Antibody Fv mutants against a putative quinol monooxygenase from Mangrovibacterium

Target, a putative quinol monooxygenase from Mangrovibacterium, possibly a single domain of it: MINVIATFAVLKEQTDCFLELAEELVNETVKEAGCIEYELIRDQDSRSVFIMVEKWESKEHLDSHSNSDHFRRIIPQISKLVEQEITVRVCNKVF

Starting Fv, with the heavy chain (HC) and light chain (LC) each numbered sequentially: VH: EVQLVESGGGLVQPGGSLRLSCAASEISLKFAILRWVRQAPGKGLEWVSDIGVFGTPNYADSVKGRFSISRDNSKNTMYLQMSDLRAEDTAVYYCARENVWRANGGSVWGQGTTVTVSS VL: DIQMTQSPASLSASVGDRVTISCQASQDIKTLLNWYQHKPGRAPKLLIFDATKLQTGVPSRFSGSGSGTHFTLTISSLQPEDIATYYCLQLKDKIRTFGGGTKVEIK

A model of the two together, with the target as the first chain:
Amino acid sequence: MINVIATFAVLKEQTDCFLELAEELVNETVKEAGCIEYELIRDQDSRSVFIMVEKWESKEHLDSHSNSDHFRRIIPQISKLVEQEITVRVCNKVF
Amino acid sequence: EVQLVESGGGLVQPGGSLRLSCAASEISLKFAILRWVRQAPGKGLEWVSDIGVFGTPNYADSVKGRFSISRDNSKNTMYLQMSDLRAEDTAVYYCARENVWRANGGSVWGQGTTVTVSS
Amino acid sequence: DIQMTQSPASLSASVGDRVTISCQASQDIKTLLNWYQHKPGRAPKLLIFDATKLQTGVPSRFSGSGSGTHFTLTISSLQPEDIATYYCLQLKDKIRTFGGGTKVEIK
């Protein structure tokens, strides 16, 4: 069981474009084998900051995700809409 | 300049072993799909192996069970452990890196290292 | 495995000619196909990714088209520096496969 936190600091004027791409990414990703959770949440105070909260069965499922058609098509487009590099933390549950 | 540098090639007898290294400079191998591709004399390019962002390996049937790909992100290096080498493994071996956050605009290749399997 | 059939195996053309190279997949690979240029003694070079997208720094005389099972690389006006072998690579399957290559020569 693997938890992943991905943070997107989106350019303020690009928020709508980001949300369209992110919605498509979520819709396709939840269909993947081993995807337990894949939800986009928004910082209440910094409205251009978004976080993908993910839970995956295994690292093999994560590698399948990163190699998927939708990931390879959508993530490069999202990367052009952020003001800094997308941060990814791969985590284990503590409690 | 962004570079991948292969090393560890050489002359080896059939049944022998070699370890190839692919070291990156001025780019991170973290969060990249890494690849070995080879070209035998007079032949085309042949995909050998990939290792995923999170370490999942995949192999061509021709090398499965004999070759092992690995990555060490702390050393910014990828490896190909080759065992039970055969004459048909004689080739130039290239390493390549694909950045999953950028379209293939982040595609980088090394210049190759030569493996010769001969008695 | 997905088989990639590339044609022709070789061709000769004059400088300025339009050159077309095709690649056929044994099953639907959508647009998950790259084109590479490979010159002896040098690293392979990415020309086209995602079937149709031109890599940064590649001359605009190169273009890619196709989806599904049939793909084309076109050089609109062949130049002397385009002498090379050209390869397609499918990226749909985790087991990647190259086409057999097309050697391009100047008459």

All structures and binding outcomes here are computed, and none has been tested in an assay.

Mutant 1. HC p.Phe54His in CDR-H2, combined with LC p.Arg96Phe in CDR-L3, scores below the starting design. Neither Fv settles into a reliable position on the target, so there are no contacts to explain the difference. The starting design remains the reference.

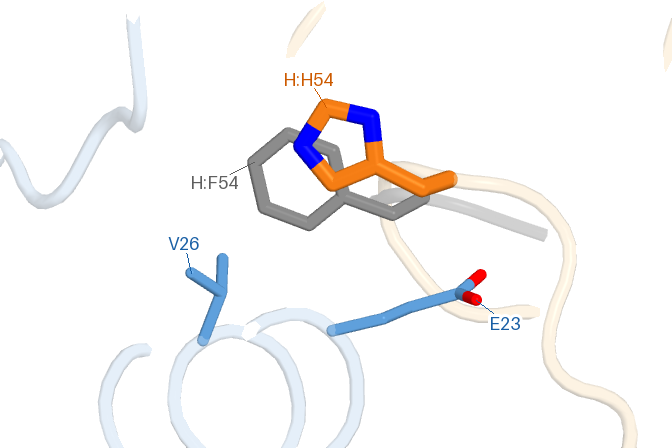
HC p.Phe54His with target Glu23 and Val26, the old binder overlaid on the new pose, showing the old side chain in gray, the new in orange and target residues in blue. In every panel, a dashed line is a polar contact in that particular model; the text counts only contacts that most of the models share.

Mutant 2. The CDR-H3 pair HC p.Trp101Phe and p.Ala103Pro is favored by the calculation and becomes the reference. A well-defined complex now appears. HC Phe101 lies against target Ile75, Ile86 and Val88, a hydrophobic patch drawn from a helix, a loop and a strand, while HC Pro103 rests on target Pro76. Phenylalanine may fit this patch more easily than the bulkier tryptophan, although this mutant cannot separate the two mutations.

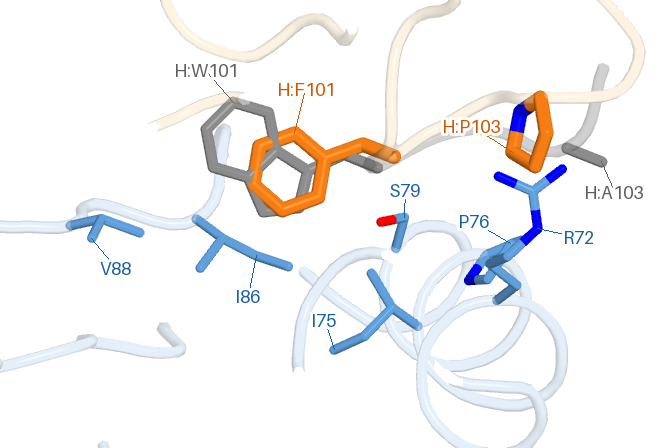
HC p.Trp101Phe and p.Ala103Pro with target Ile75, Pro76, Ile86 and Val88.

Mutant 3. HC p.Phe31Gln, in CDR-H1, is predicted to be tolerated, with little change either way. The phenylalanine leans on target Val88, whereas the glutamine hydrogen-bonds to the backbone of target Ile86. A polar contact apparently makes up for the nonpolar one. With no clear gain, the reference keeps Phe31.

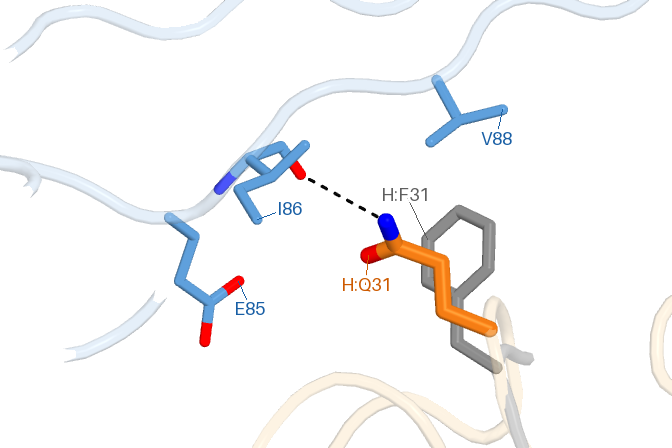
HC p.Phe31Gln with target Glu85, Ile86 and Val88.

Mutant 4. With HC p.Phe54Asp, predicted affinity decreases sharply, and the mutation is dropped. In the reference, this CDR-H2 ring covers target Leu62, Asp63 and Val90, and its backbone hydrogen-bonds to Asp63. The mutant has no dependable binding mode. Aspartate probably fails both by removing the hydrophobic cover and by bringing a negative charge next to target Asp63.

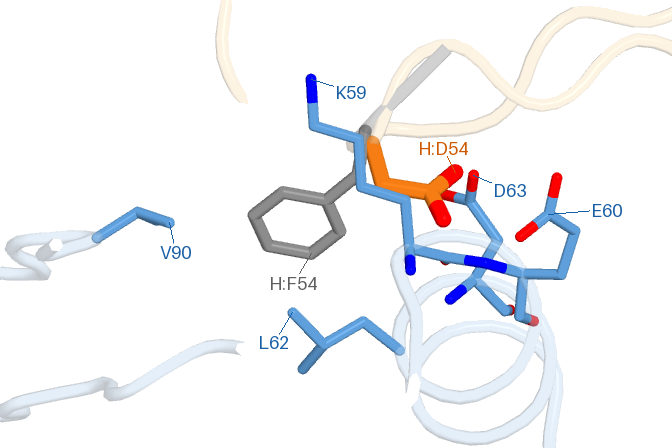
HC p.Phe54Asp, overlaid on the earlier design's pose, with target Leu62, Asp63 and Val90.

Mutant 5. LC p.Leu32Ile, in CDR-L1, scores level with the reference and is not adopted. Leucine only grazes target Asp69, and isoleucine only grazes target Arg72. Neither aliphatic side chain can hydrogen-bond to these charged residues, which may be why the exchange matters so little.

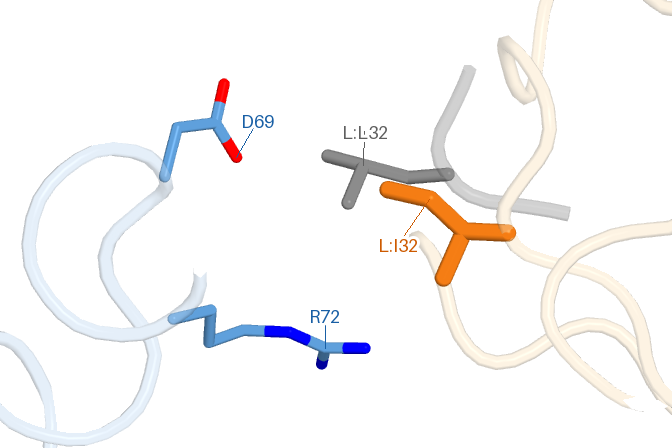
LC p.Leu32Ile with target Asp69 and Arg72.

Mutant 6. HC p.Phe101Asp together with LC p.Lys94Thr is strongly disfavored by the calculation, and both are discarded. The Fv can no longer be placed with certainty. In this reference, LC Lys94 of CDR-L3 makes no persistent target contact, while HC Phe101 covers target Ile75, Ile86 and Val88. A carboxylate on that hydrophobic patch is the likelier cause, though neither mutation is tested alone.

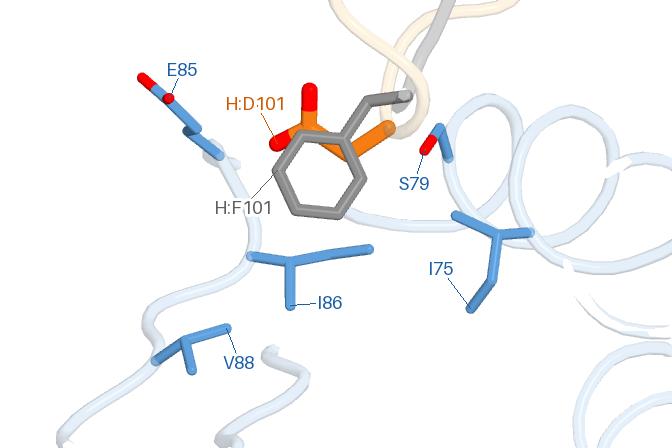
HC p.Phe101Asp with target Ile75, Ile86 and Val88.

Mutant 7. HC p.Glu98Leu, in CDR-H3, leaves predicted affinity essentially unchanged. The glutamate forms a salt bridge with target Arg72, and the leucine finds no lasting contact to replace it. The bridge therefore seems to contribute little net energy, perhaps because pairing the charges barely repays the cost of removing their water. The reference retains Glu98.

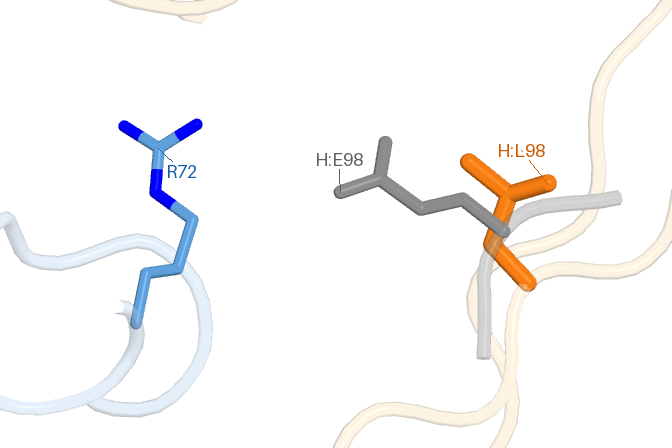
HC p.Glu98Leu with target Arg72.

Mutant 8. Combining HC p.Ile33Thr in CDR-H1 with HC p.Gly52Asn in CDR-H2 is predicted to be highly damaging, so the reference stands. The original contacts are faint: HC Ile33 brushes target Asn67 and Arg72, and HC Gly52 brushes target Asp63. Even so, the mutant has no well-defined pose. A side chain at position 52 might crowd the target helix or distort CDR-H2, but the contacts do not show which mutation is responsible.

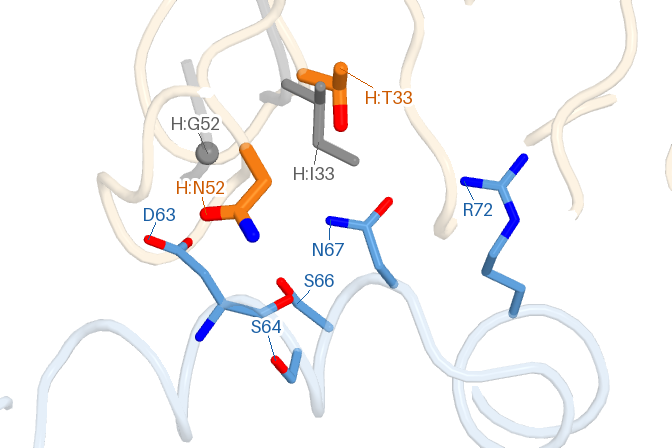
HC p.Gly52Asn and p.Ile33Thr, overlaid on the earlier design's pose, with target Asp63, Asn67 and Arg72.

Mutant 9. HC p.Ile33Leu with HC p.Glu98Asp scores far below the reference and is set aside. Although both mutations are conservative, the modelled complex becomes unreliable. The shorter aspartate might miss target Arg72, but mutant 7 loses that salt bridge without penalty. HC Ile33, also replaced in mutant 8, may help shape the binding loops in a way that its light contacts with target Asn67 and Arg72 do not reveal.

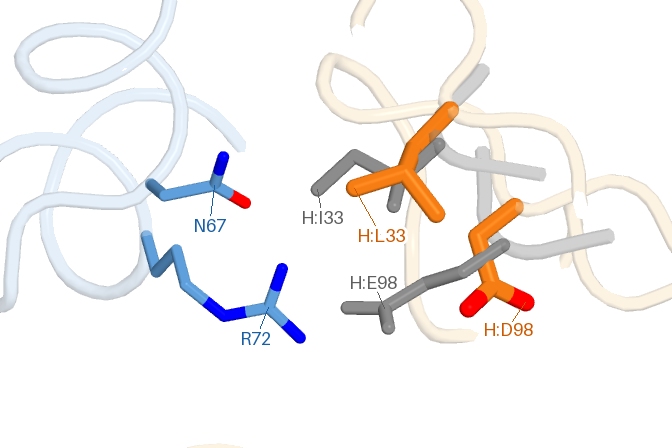
HC p.Ile33Leu and p.Glu98Asp with target Asn67 and Arg72.

Mutant 10. HC p.Arg102Leu with HC p.Pro103Ala outperforms the reference in silico and takes its place. In CDR-H3, Arg102 has no stable target partner, whereas Leu102 just reaches target Pro76. The restored HC Ala103 sits against Pro76 as the proline does, so proline is not needed for that contact. Removing an unpaired charge near a nonpolar surface, or freeing the loop backbone, could account for the gain. The mutations are carried forward together, along with HC Phe101.

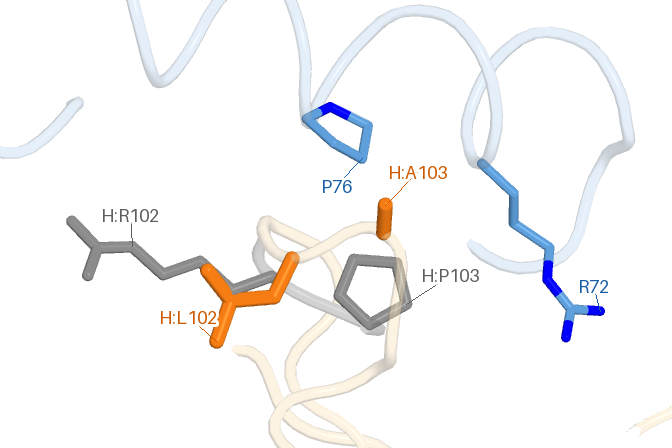
HC p.Arg102Leu and p.Pro103Ala with target Arg72 and Pro76.

Mutant 11. Predicted affinity decreases steeply when HC p.Leu102Tyr is paired with LC p.Lys30Glu, and neither is kept. In the reference, HC Leu102 skims target Pro76, and LC Lys30 of CDR-L1 forms a salt bridge with target Asp69. The mutant cannot be positioned reliably. Reversing the charge would turn attraction to Asp69 into repulsion, a plausible cause, although the larger tyrosine may also contribute.

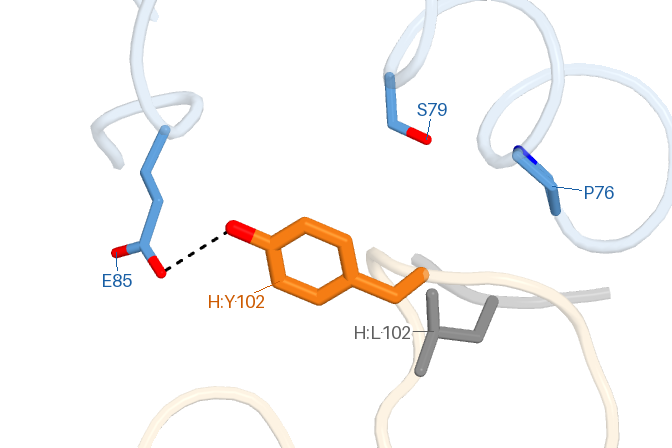
HC p.Leu102Tyr with target Pro76, Ser79 and Glu85.

Mutant 12. HC p.Gly52Ser plus LC p.Lys94Arg underperforms badly in silico, leaving the reference unchanged. In the current complex, LC Lys94 hydrogen-bonds to target Ser64, and HC Gly52 lies at the edge of contact with target Asp63. No trustworthy arrangement emerges for the mutant. As in mutant 8, replacing Gly52 coincides with loss of the pose, which suggests little room for a side chain there, though each case includes a second mutation.

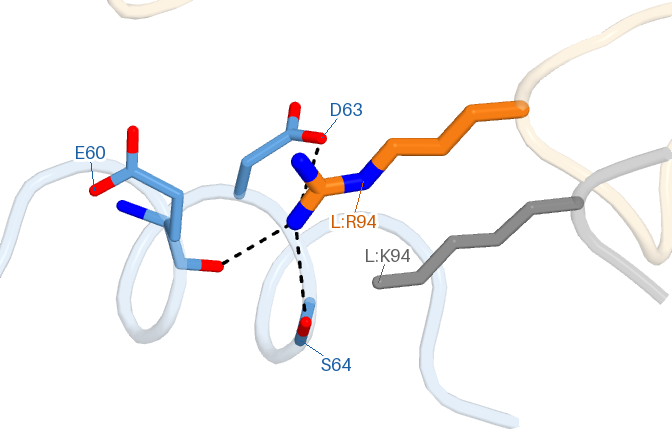
LC p.Lys94Arg with target Glu60, Asp63 and Ser64.

Mutant 13. HC p.Leu102Asp with LC p.Lys94Arg is disfavored by the calculation and is not retained. HC Asp102 keeps the leucine's marginal contact with target Pro76, but offers a charge to a nonpolar ring. LC Arg94 gives up the hydrogen bond to target Ser64 and merely brushes Asp63, Ser64 and Asn67. Either change could explain the decline. Because the complex persists with Arg94, HC p.Gly52Ser becomes the stronger suspect in mutant 12.

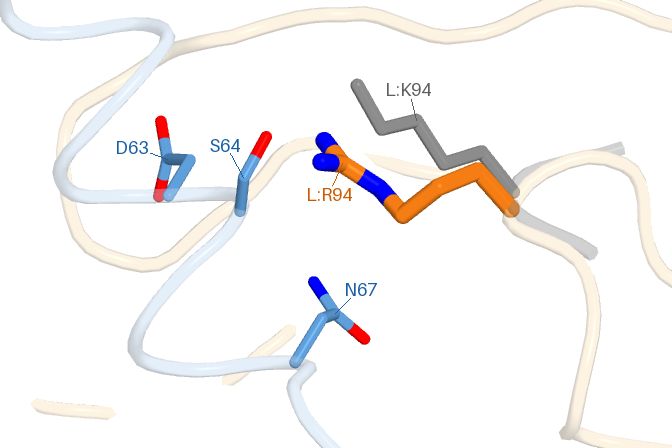
LC p.Lys94Arg with target Asp63, Ser64 and Asn67.

Mutant 14. The calculation strongly disfavors HC p.Gly55Leu combined with LC p.Arg96Phe, and the reference holds. The backbone of HC Gly55 hydrogen-bonds to target Asp63, while LC Arg96 hydrogen-bonds to target Asn67 despite lying near the positive charge of target Arg72. Phenylalanine would relieve that repulsion, yet the mutant has no credible pose. Leucine may disturb a CDR-H2 turn that depends on glycine, but p.Arg96Phe also appears in the lower-scoring mutant 1 and may share the blame.

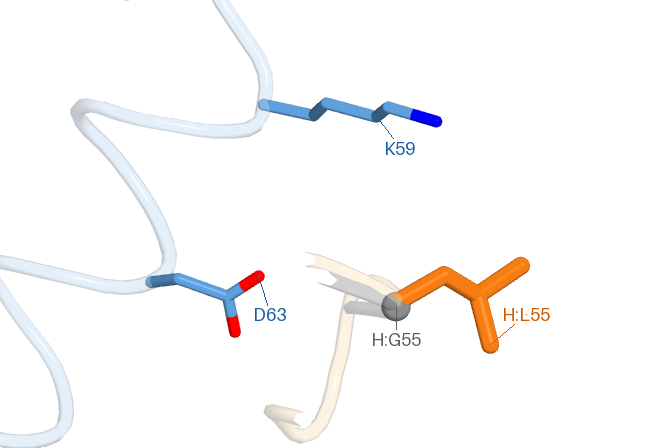
HC p.Gly55Leu with target Lys59 and Asp63.

Mutant 15. HC p.Phe101Leu and p.Leu102Ile together score well below the reference, by a wide margin, and are rejected. HC Phe101 engages target Ile75 and Ile86, whereas Leu101 meets Val88 instead. The light contact at HC position 102 moves from target Pro76 to Ser79, and the salt bridge between HC Glu98 and target Arg72 disappears. These shifts suggest that CDR-H3 sits differently. Hydrophobicity alone seems insufficient here, with side-chain shape mattering at one or both positions.

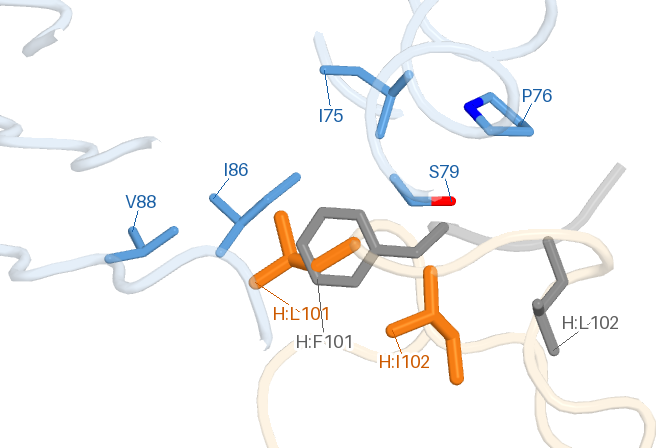
HC p.Phe101Leu and p.Leu102Ile with target Ile75, Pro76, Ser79, Ile86 and Val88.

Mutant 16. The CDR-H2 mutations HC p.Val53Lys and p.Thr56Tyr are predicted to be severely damaging and are not carried forward. In the reference, both residues hydrogen-bond to target Asp63 through their backbones, and Thr56 also nestles against it and bonds through its hydroxyl. The mutant's placement is uncertain. Lysine might seem a good partner for an aspartate, but this site appears to rely on a close-fitting loop that either larger side chain could disrupt.

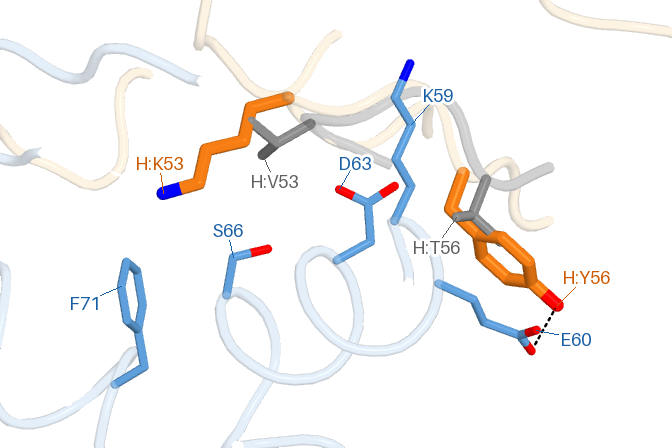
HC p.Val53Lys and p.Thr56Tyr with target Lys59, Glu60 and Asp63.

Mutant 17. HC p.Phe31Ser with LC p.Leu32Thr underperforms the reference in silico, and both are dropped. HC Ser31 loses the contact with target Val88 and, unlike the glutamine of mutant 3, makes no substitute. LC Thr32 still grazes target Asp69 but no longer Arg72. Elsewhere, HC Phe101 gains contacts with target Phe71 and Val88, and LC Lys92 forms a salt bridge with Asp69. These gains evidently fall short, perhaps because the smaller side chains leave the interface less well filled.

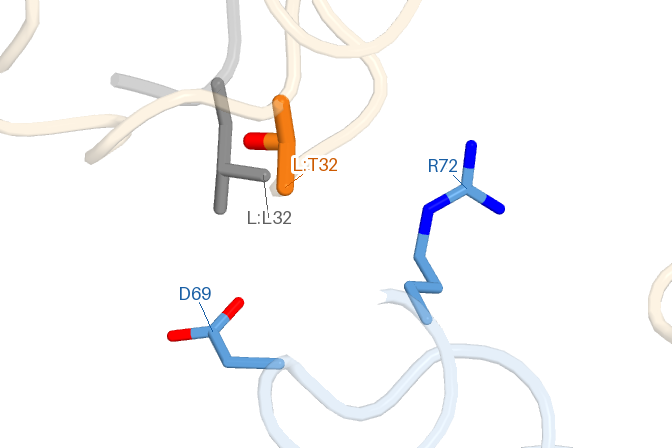
LC p.Leu32Thr with target Asp69 and Arg72.

Mutant 18. With LC p.Leu32Tyr, predicted affinity increases substantially, and this mutant becomes the reference. Where leucine only skims target Asp69 and Arg72, tyrosine lies against both and hydrogen-bonds to Asp69. Its broad ring and distal hydroxyl probably supply the reach and polarity that leucine, isoleucine and threonine do not combine. The gain comes despite the loss of contacts between HC Glu98 and target Arg72, HC Ala103 and target Pro76, and LC Arg96 and target Asn67.

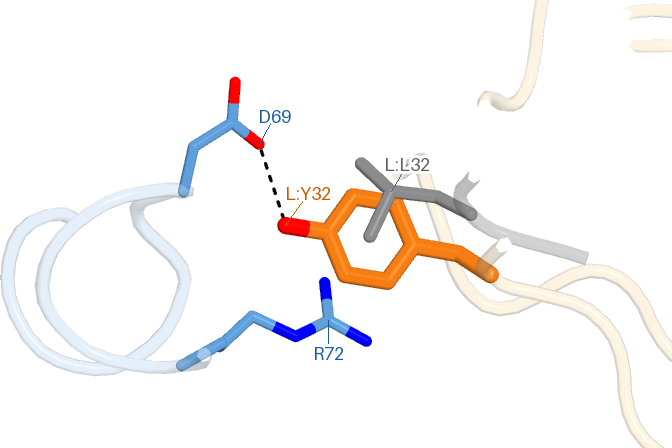
LC p.Leu32Tyr with target Asp69 and Arg72.

Mutant 18 is the best design overall, scoring far above the starting Fv with a well-defined predicted interface. It differs from the start by HC p.Trp101Phe, HC p.Arg102Leu and LC p.Leu32Tyr.

Final sequence: VH: EVQLVESGGGLVQPGGSLRLSCAASEISLKFAILRWVRQAPGKGLEWVSDIGVFGTPNYADSVKGRFSISRDNSKNTMYLQMSDLRAEDTAVYYCARENVFLANGGSVWGQGTTVTVSS VL: DIQMTQSPASLSASVGDRVTISCQASQDIKTYLNWYQHKPGRAPKLLIFDATKLQTGVPSRFSGSGSGTHFTLTISSLQPEDIATYYCLQLKDKIRTFGGGTKVEIK

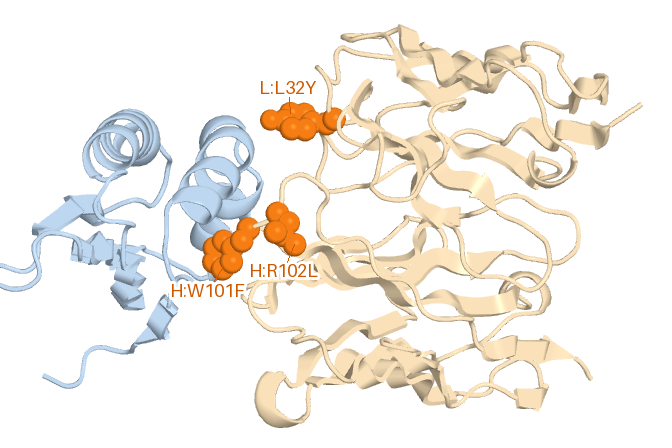
The whole final complex, with the target in pale blue, the binder in pale orange and side chains that differ from the start as orange spheres.

On the hydrophobic side of this target site, the predictions favor aromatic side chains. HC Phe101 covers target Ile75 and Ile86 while its backbone bonds to Ser79, and the neighboring HC Val100 meets target Phe71. HC Phe54 covers target Leu62 and Val90. HC Phe31 rests on target Val88, although glutamine serves about as well. At HC position 102, leucine occurs in the best-scoring designs, but its own contribution is not isolated.

Around target Asp63, the predictions favor a compact CDR-H2, with the backbones of HC residues 53 to 56 and the Thr56 hydroxyl supplying hydrogen bonds. At target Asp69 and Arg72, they favor tyrosine at LC position 32, the clearest gain from a single mutation. It is accompanied by LC Lys30 pairing with Asp69 and the LC Leu91 backbone bonding to Arg72, while LC Lys94 bonds to target Ser64. The HC Glu98 salt bridge appears dispensable.

The calculation argues against aspartate at HC position 54. On the weaker evidence of paired mutations, it also disfavors acidic residues at HC 101, HC 102 and LC 30, bulkier residues at HC 52, 53, 55 and 56, and replacement of HC Ile33. LC Arg96 remains close to the like charge of target Arg72, but both mutants that replace it with phenylalanine score lower. Overall, the predictions favor keeping the CDR-H2 loop intact, phenylalanines on the nonpolar patches and a tyrosine spanning target Asp69 and Arg72.